Redesigning a nanobody against a phage tail protein

The starting design was a 112-residue nanobody seated against a mostly helical patch of a phage tail protein. Every structure and binding effect described here was computed, not measured.

The target: MSKKPKTFKTLSLNTLPKVTAASLVEVVEVPEFGEGMTVNARPLTVEYHSLLGMYLAMMGVDANQNGGQPPKHAAAAYQAMNAALGSYDDDGNLVFGVTPDEAIVRVRSLPAQYGPAIRRISAVVTRLTGNNNPQRSVEEAEKN

The starting design: EVQLVESGGGLVQAGGSLRLSCVASGIAISESIIAWYRQPPGNERDWVATVRHSFTYAADSVKGRFTVSRDNAKNTLYLQMNSLEPEDTATYYCWDFRNEIWGQGTLVTVSS

Modelled complex:
């Protein structure tokens, strides 16, 4: 007996989910920047997620130009990018810069005492982006 | 202690397929960024592919022929190699991005 085909629906502008700030935002405490200080962590946008992907791909290309040696401290740079691109104020603006490039440079230039805050933000941004469970995402896409 | 152990290497004819495994311990593969590198005999090491969660980034030389996947239950990363060419002959290593740890490697030999 053959299996029934999966049922698919066509996405339309009228069926796009309305995203609320409360459902996609997590407040992260950052006392390293001052008592009571917080940022609003958000999942990465499609564009910002692509920037991290390009960074990882370029590391591979750069390693090939450097005798197959991966760059040192690349994990810290990756964490800085997540924090820079996922930290927002209450008005919905990036906390660490006016542009994404400025925010990344600023976070990467922070003194080491801010490192724990950056790692904390990065962990939350990564979880909110949904990249921590690829097997579940594939299974959910196949269900209908 | 973080460790990566590669396996699945061997001798295969050109045009054939082979699947390599990278078993991780001390880290959760589901939360890791892991890359495959290879070192052809007498040559420098080359980047092959990097896996971040559900996304894969691959070198142009292997794009379309090699795919990377994870089995989180076995804490294992796979490199599926199809349409193998003699130029793919190399020792293949996995590398953990966060801890900067290499595996010991597994040899792949592609005969013409």
């Amino acid at each position: 007996m053959s299996k029934k085909p999966k049922t698919f629906k066509t996405l339309s502008l009228n069926t796009l989910p309305k995203v609320t700030a409360a459902s996609l935002v997590e407040v992260v405490e950052v006392p390293e920047f001052g008592e009571g200080m917080t940022v609003n962590a958000r999942p990465l946008t499609v564009e910002y997620h692509s920037l991290l992907g390009m960074y990882l791909a370029m590391m591979g290309v750069d390693a090939n130009q450097n005798g197959g040696q991966p760059p040192k401290h690349a994990a810290a740079a990756y964490q800085a990018m997540n924090a820079a691109l996922g930290s927002y104020d209450d008005d919905g603006n990036l906390v660490f810069g006016v542009t994404p490039d400025e925010a990344i440079v600023r976070v990467r230039s922070l003194p080491a005492q801010y490192g724990p805050a950056i790692r904390r933000i990065s962990a939350v941004v990564t979880r909110l982006t949904g990249n921590n469970n690829p097997q579940r995402s594939v299974e959910e896409a196949e269900k209908n | 202690e973080v460790q990566l152990v590669e396996s699945g290497g061997g001798l295969v004819q050109a045009g054939g397929s082979l699947r390599l495994s990278c078993v991780a311990s001390g880290i959760a593969i589901s939360e890791s960024i892991i890359a495959w590198y290879r070192q052809p005999p007498g040559n420098e090491r080359d980047w092959v592919a990097t896996v971040r969660h559900s996304f894969t980034y691959a070198a142009d030389s292997v794009k379309g022929r090699f795919t990377v996947s994870r089995d989180n239950a076995k804490n294992t990363l796979y490199l599926q190699m199809n349409s193998l060419e003699p130029e793919d002959t190399a020792t293949y290593y996995c590398w953990d991005f966060r801890n900067e740890i290499w595996g010991q490697g597994t040899l792949v030999t592609v005969s013409s």

Numbering runs sequentially along each chain rather than following an antibody scheme. The binder's three CDR loops converged on target L56 and Y78, through I33 in CDR1, R52 in CDR2 and F97 in CDR3. Its framework also took part: Y37 and W102 rested against target P70, while W47 covered target G60.

Each design was made from the best binder so far, called the parent. The first changed F to Y at position 97 and R to S at position 98. F97 had nestled among target L56, M59, A74, A75 and Y78, while R98 only grazed A75 and Q79. The pair was a large predicted loss for binding, and the binder could not be placed reliably. Tyrosine's hydroxyl may have suited that greasy pocket poorly.

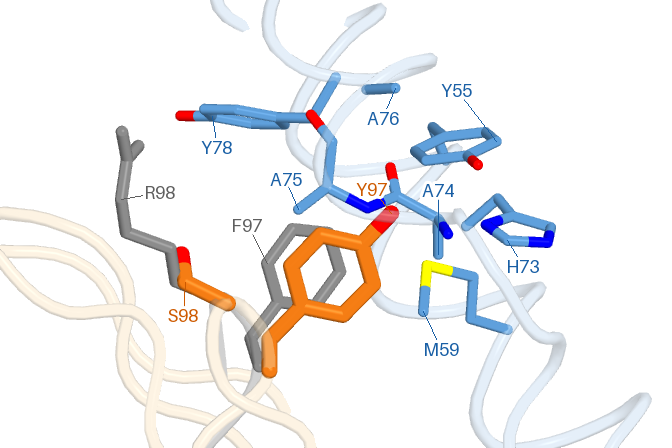
F97Y and R98S on the parent's pose near target M59, A75 and Y78, with old side chains gray, new ones orange and target residues blue. Throughout, dashed lines are the polar contacts of just the one model drawn; only those that persist from model to model count as bonds in the text.

The next design changed R to T at position 52 and F to S at position 97. R52 had hydrogen-bonded to target H49 and, like F97, touched L56 and Y78. Predicted engagement was severely impaired. No dependable pose emerged, plausibly because two short side chains left the central patch uncovered.

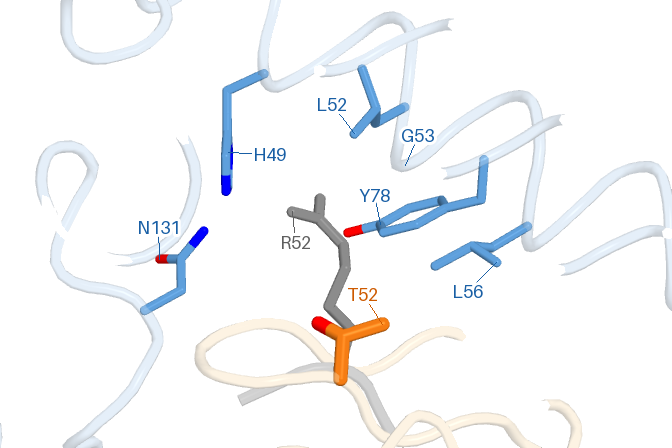
R52T on the parent's pose beside target H49, L56 and Y78.

Another design paired Y to W at position 57 with F to N at position 97, in the pocket. Y57, in CDR2, had lain across target G53, L56 and A57. The computed effect on binding was strongly unfavorable. The placement was uncertain, but a polar amide would probably be a poor match for the nonpolar pocket.

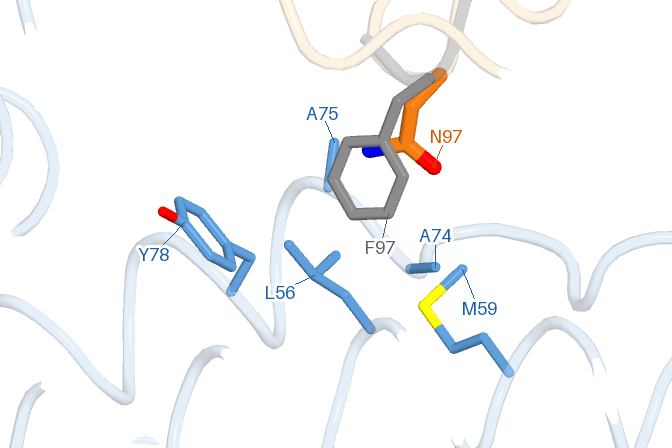
F97N on the parent's pose among target L56, M59 and Y78.

Next came H to L at position 53, in CDR2, and W to M at position 95, in CDR3. H53 had touched target N131, and W95 target P70. This binder greatly underperformed the parent in the prediction and had no trustworthy pose. Aromatic rings stack well against proline, so losing the tryptophan may have mattered.

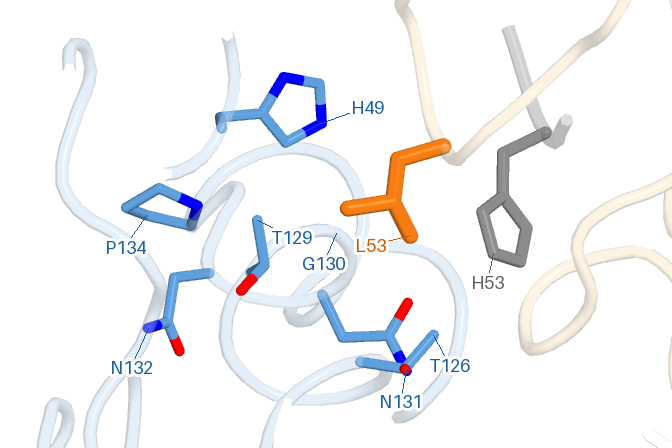
H53L near target T126, G130 and N131.

H to S at position 53 was then combined with F to S at position 55, replacing CDR2 rings that had met target N131 and H49, respectively. The parent remained by far the better predicted binder. The variant could not be positioned with confidence, perhaps because the serines offered too little surface.

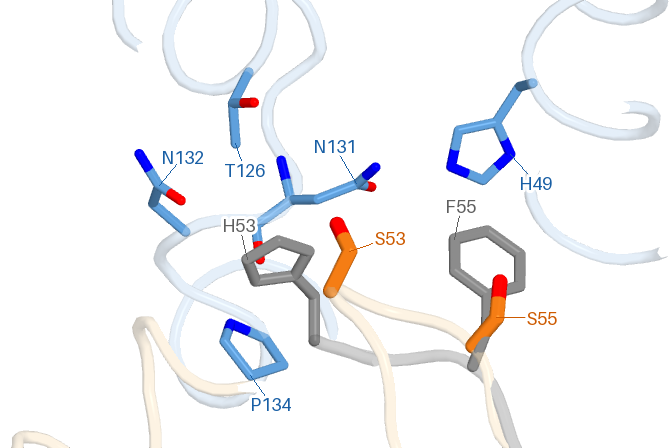
H53S and F55S on the parent's pose near target H49 and N131.

The following design changed Y to M at position 57 and W to Y at position 95. Y57 had covered the target helix around G53, and W95 had leaned on target P70. The result was a large computed loss for binding. With no reliable pose, there were no contacts to explain it.

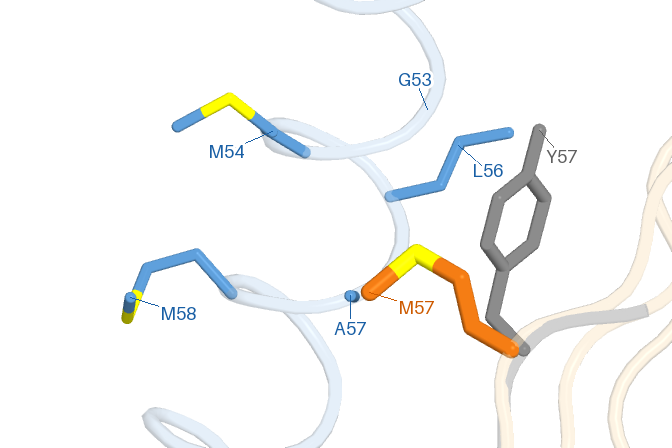
Y57M on the parent's pose against target G53, L56 and A57.

Still from the starting sequence came F to M at position 97 and R to H at position 98. F97 had filled the pocket between target M59 and Y78, with R98 loose at its rim. Predicted engagement was enhanced, and this design became the parent. M97 kept the pocket contacts except target A74, while H98 hydrogen-bonded to target Q79 and touched R119. Binder E31 also gained a salt bridge to target R127. Flexible methionine probably preserved the nonpolar fit while histidine added polar contacts, though neither was tested alone.

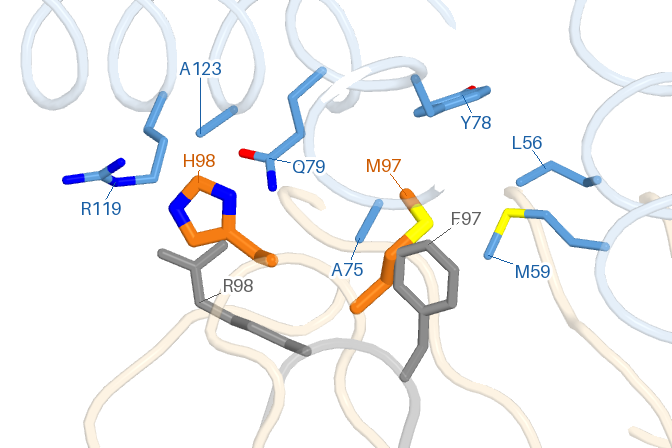
F97M and R98H among target M59, Y78, Q79 and R119.

The new parent received I to K at position 33 and Y to S at position 57. I33 had touched target L56 and Y78, and Y57 had also reached L56. The modelled effect on binding was strongly unfavorable, with no credible pose. Burying a charge or stripping a ring from the helix could each have been responsible.

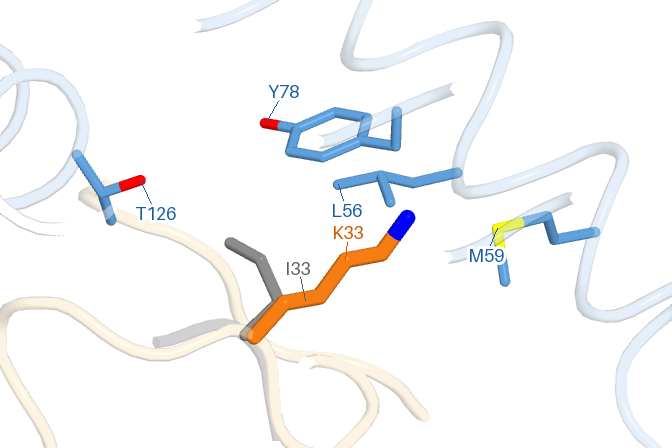
I33K on the parent's pose near target L56, M59 and Y78.

Another design changed M to W at position 97 and E to W at position 100. Both CDR3 residues had touched target A75, with M97 inside the pocket. This binder was predicted to fall far short of the parent. Its placement was unresolved, and two tryptophans may have been too bulky there.

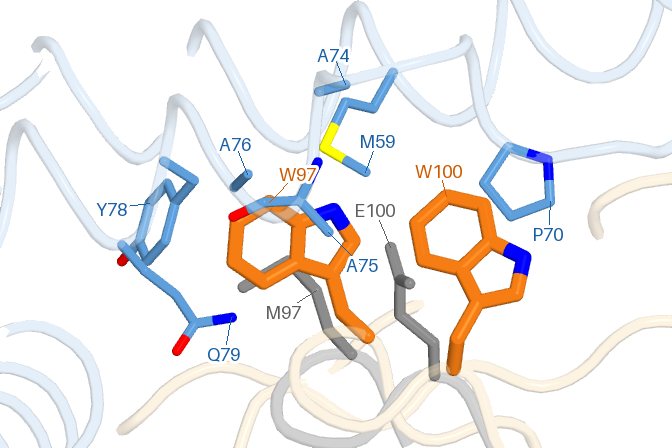
M97W and E100W on the parent's pose near target M59, A75 and Y78.

Next were I to V at position 33 and R to E at position 52. I33 had rested on target L56 and Y78, while R52 had hydrogen-bonded to H49 and Y78. The parent was outperformed as a predicted binder, and both substitutions were carried forward. V33 touched only target Y78, while E52 hydrogen-bonded to H49 and Y78 and lay against both and L56. Binder M97 gained target A74 and binder H98 settled against A75 and Y78, although the salt bridge to target R127 disappeared. The smaller side chains may have let CDR3 sit closer.

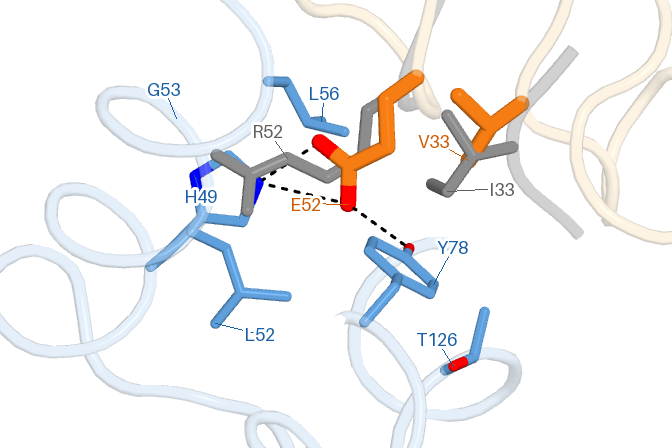
R52E and I33V beside target H49, L56 and Y78.

That parent then received H to F at position 53 and M to F at position 97. H53 had by now hydrogen-bonded to the backbone of target T126, and M97 had touched target M59, A74, A75 and Y78. The pair was a large predicted loss for binding. F53 lay against target T126 and G130 without the hydrogen bond. F97 added target L56, but binder W95 lost target M59. The missing bond is one plausible cause, since phenylalanine's ring cannot donate one.

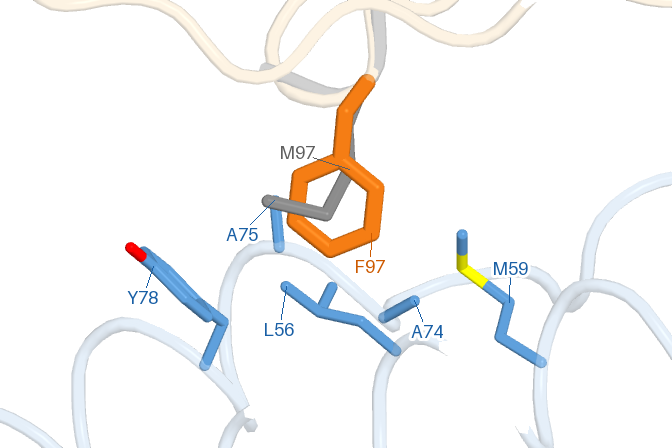
M97F among target L56, M59, A74 and Y78.

A related design changed H to Y at position 53 and Y to F at position 57. H53 had bonded to target T126, and Y57 had covered target G53, L56 and A57. Computed engagement was badly impaired. F57 kept the same neighbors, but Y53 left target T126, touching G130 and N133. This again suggested that the backbone bond mattered, though the lost hydroxyl at position 57 may also have counted.

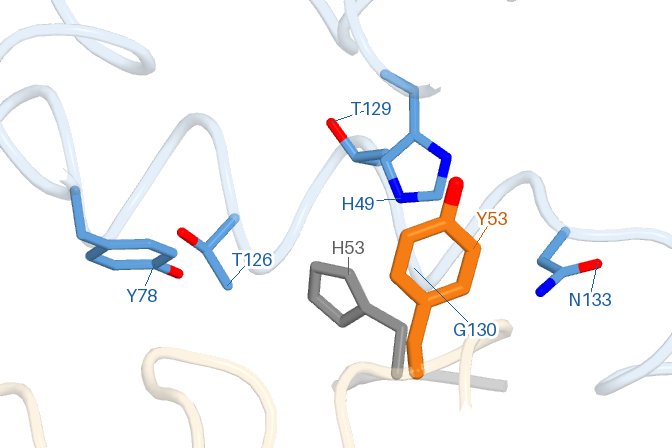
H53Y near target T126, G130 and N133.

Then came E to R at position 52 and E to L at position 100. E52 had bridged target H49 and Y78, while E100 only brushed target K72 and H73. The predicted effect on binding was strongly unfavorable. R52 still bonded to both partners and L100 skimmed target A75, but the pose shifted, and binder W95, M97 and H98 lost target M59, A74 and A75, respectively. The longer arginine may have held CDR3 away.

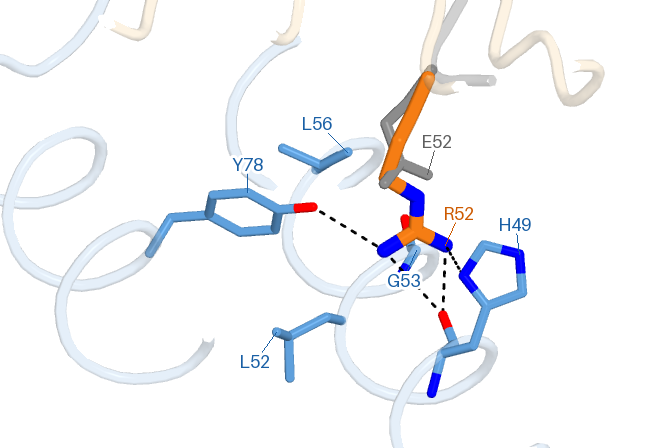
E52R beside target H49, L56 and Y78.

Another design changed F to Y at position 55 and E to I at position 100. F55 had leaned on target H49, and E100 had hardly reached the target. This binder greatly underperformed the parent in the computation. No reliable pose was found, leaving the cost of these seemingly mild substitutions unexplained.

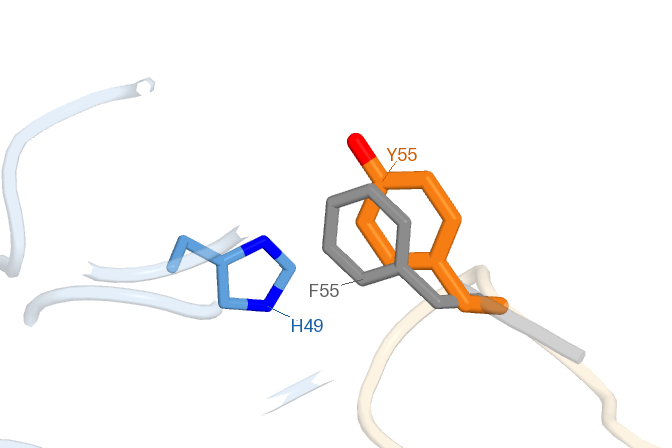
F55Y next to target H49.

F to N at position 55 was then paired with Y to F at position 57, altering the rings over target H49 and over G53, L56 and A57. The parent stayed the better predicted binder, by a plain rather than large margin. N55 hydrogen-bonded to target H49, and F57 kept its helix contacts. The new bond apparently did not make up for the lost ring, the lost hydroxyl or both.

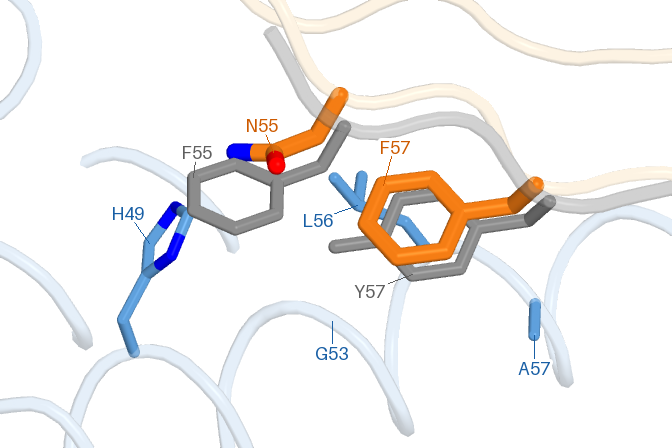
Y57F and F55N along target H49, G53, L56 and A57.

The next substitutions were V to L at position 33 and H to I at position 98. Both old residues had touched target Y78, and H98 also A75. Together they were a large modelled loss for binding. L33 added target L56, but I98 made only glancing contact, and binder W95 lost target M59. Extra bulk at 33 or the missing flat ring at 98 may have loosened CDR3.

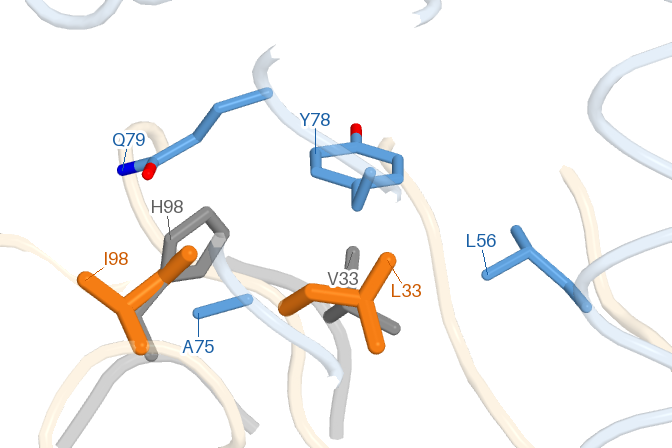
H98I and V33L near target L56, A75, Y78 and Q79.

A further design changed F to W at position 55 and Y to R at position 57, where the old rings had lined the target helix from H49 to A57. Predicted engagement was sharply impaired. The pose shifted: W55 lay on target G53 and L56, R57 scarcely reached A57, and binder H98 lost target A75, although binder E31 regained its salt bridge. Arginine was probably a poor replacement for a ring on this flat, nonpolar surface.

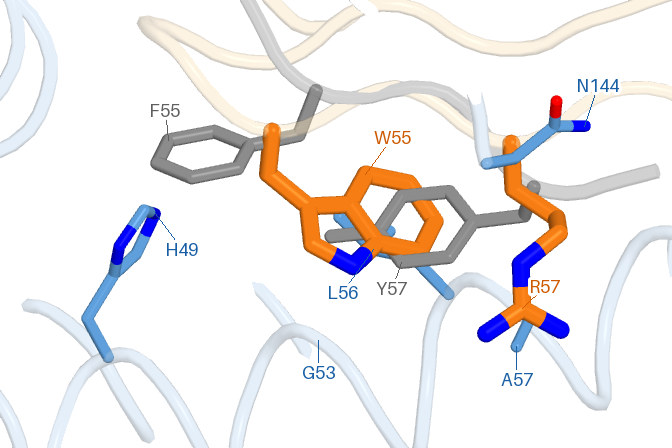
Y57R and F55W near target H49, G53, L56 and A57.

The best design overall carried I to V at position 33, R to E at position 52, F to M at position 97 and R to H at position 98. It was predicted to bind far better than the start, with moderate confidence in its modelled interface.

Its sequence: EVQLVESGGGLVQAGGSLRLSCVASGIAISESVIAWYRQPPGNERDWVATVEHSFTYAADSVKGRFTVSRDNAKNTLYLQMNSLEPEDTATYYCWDMHNEIWGQGTLVTVSS

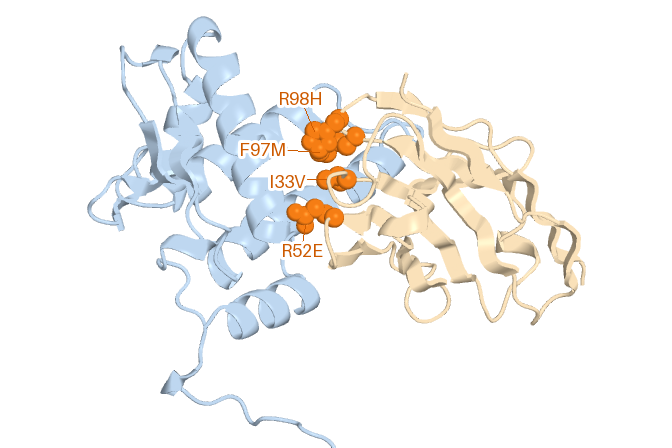
The whole final complex, with the target pale blue, the binder pale orange and side chains that differ from the start as orange spheres.

The predictions favor a compact fit around target Y78: a small nonpolar residue at binder position 33, glutamate at 52 bonding to target H49 and Y78, flexible methionine in the pocket at 97, and histidine on its rim at 98. Around that core, they favor keeping binder H53 bonded to the backbone of target T126, F55 and Y57 along the helix, and W95 with the framework aromatics against target P70. Because substitutions always came in pairs, each individual preference is an inference.

The predictions argue against polar or oversized side chains at position 97, added bulk or charge at 33, and replacing the rings at 53, 55, 57 or 95, even with other aromatics. They appear to reward close seating of CDR3 more than a salt bridge at the edge of the site.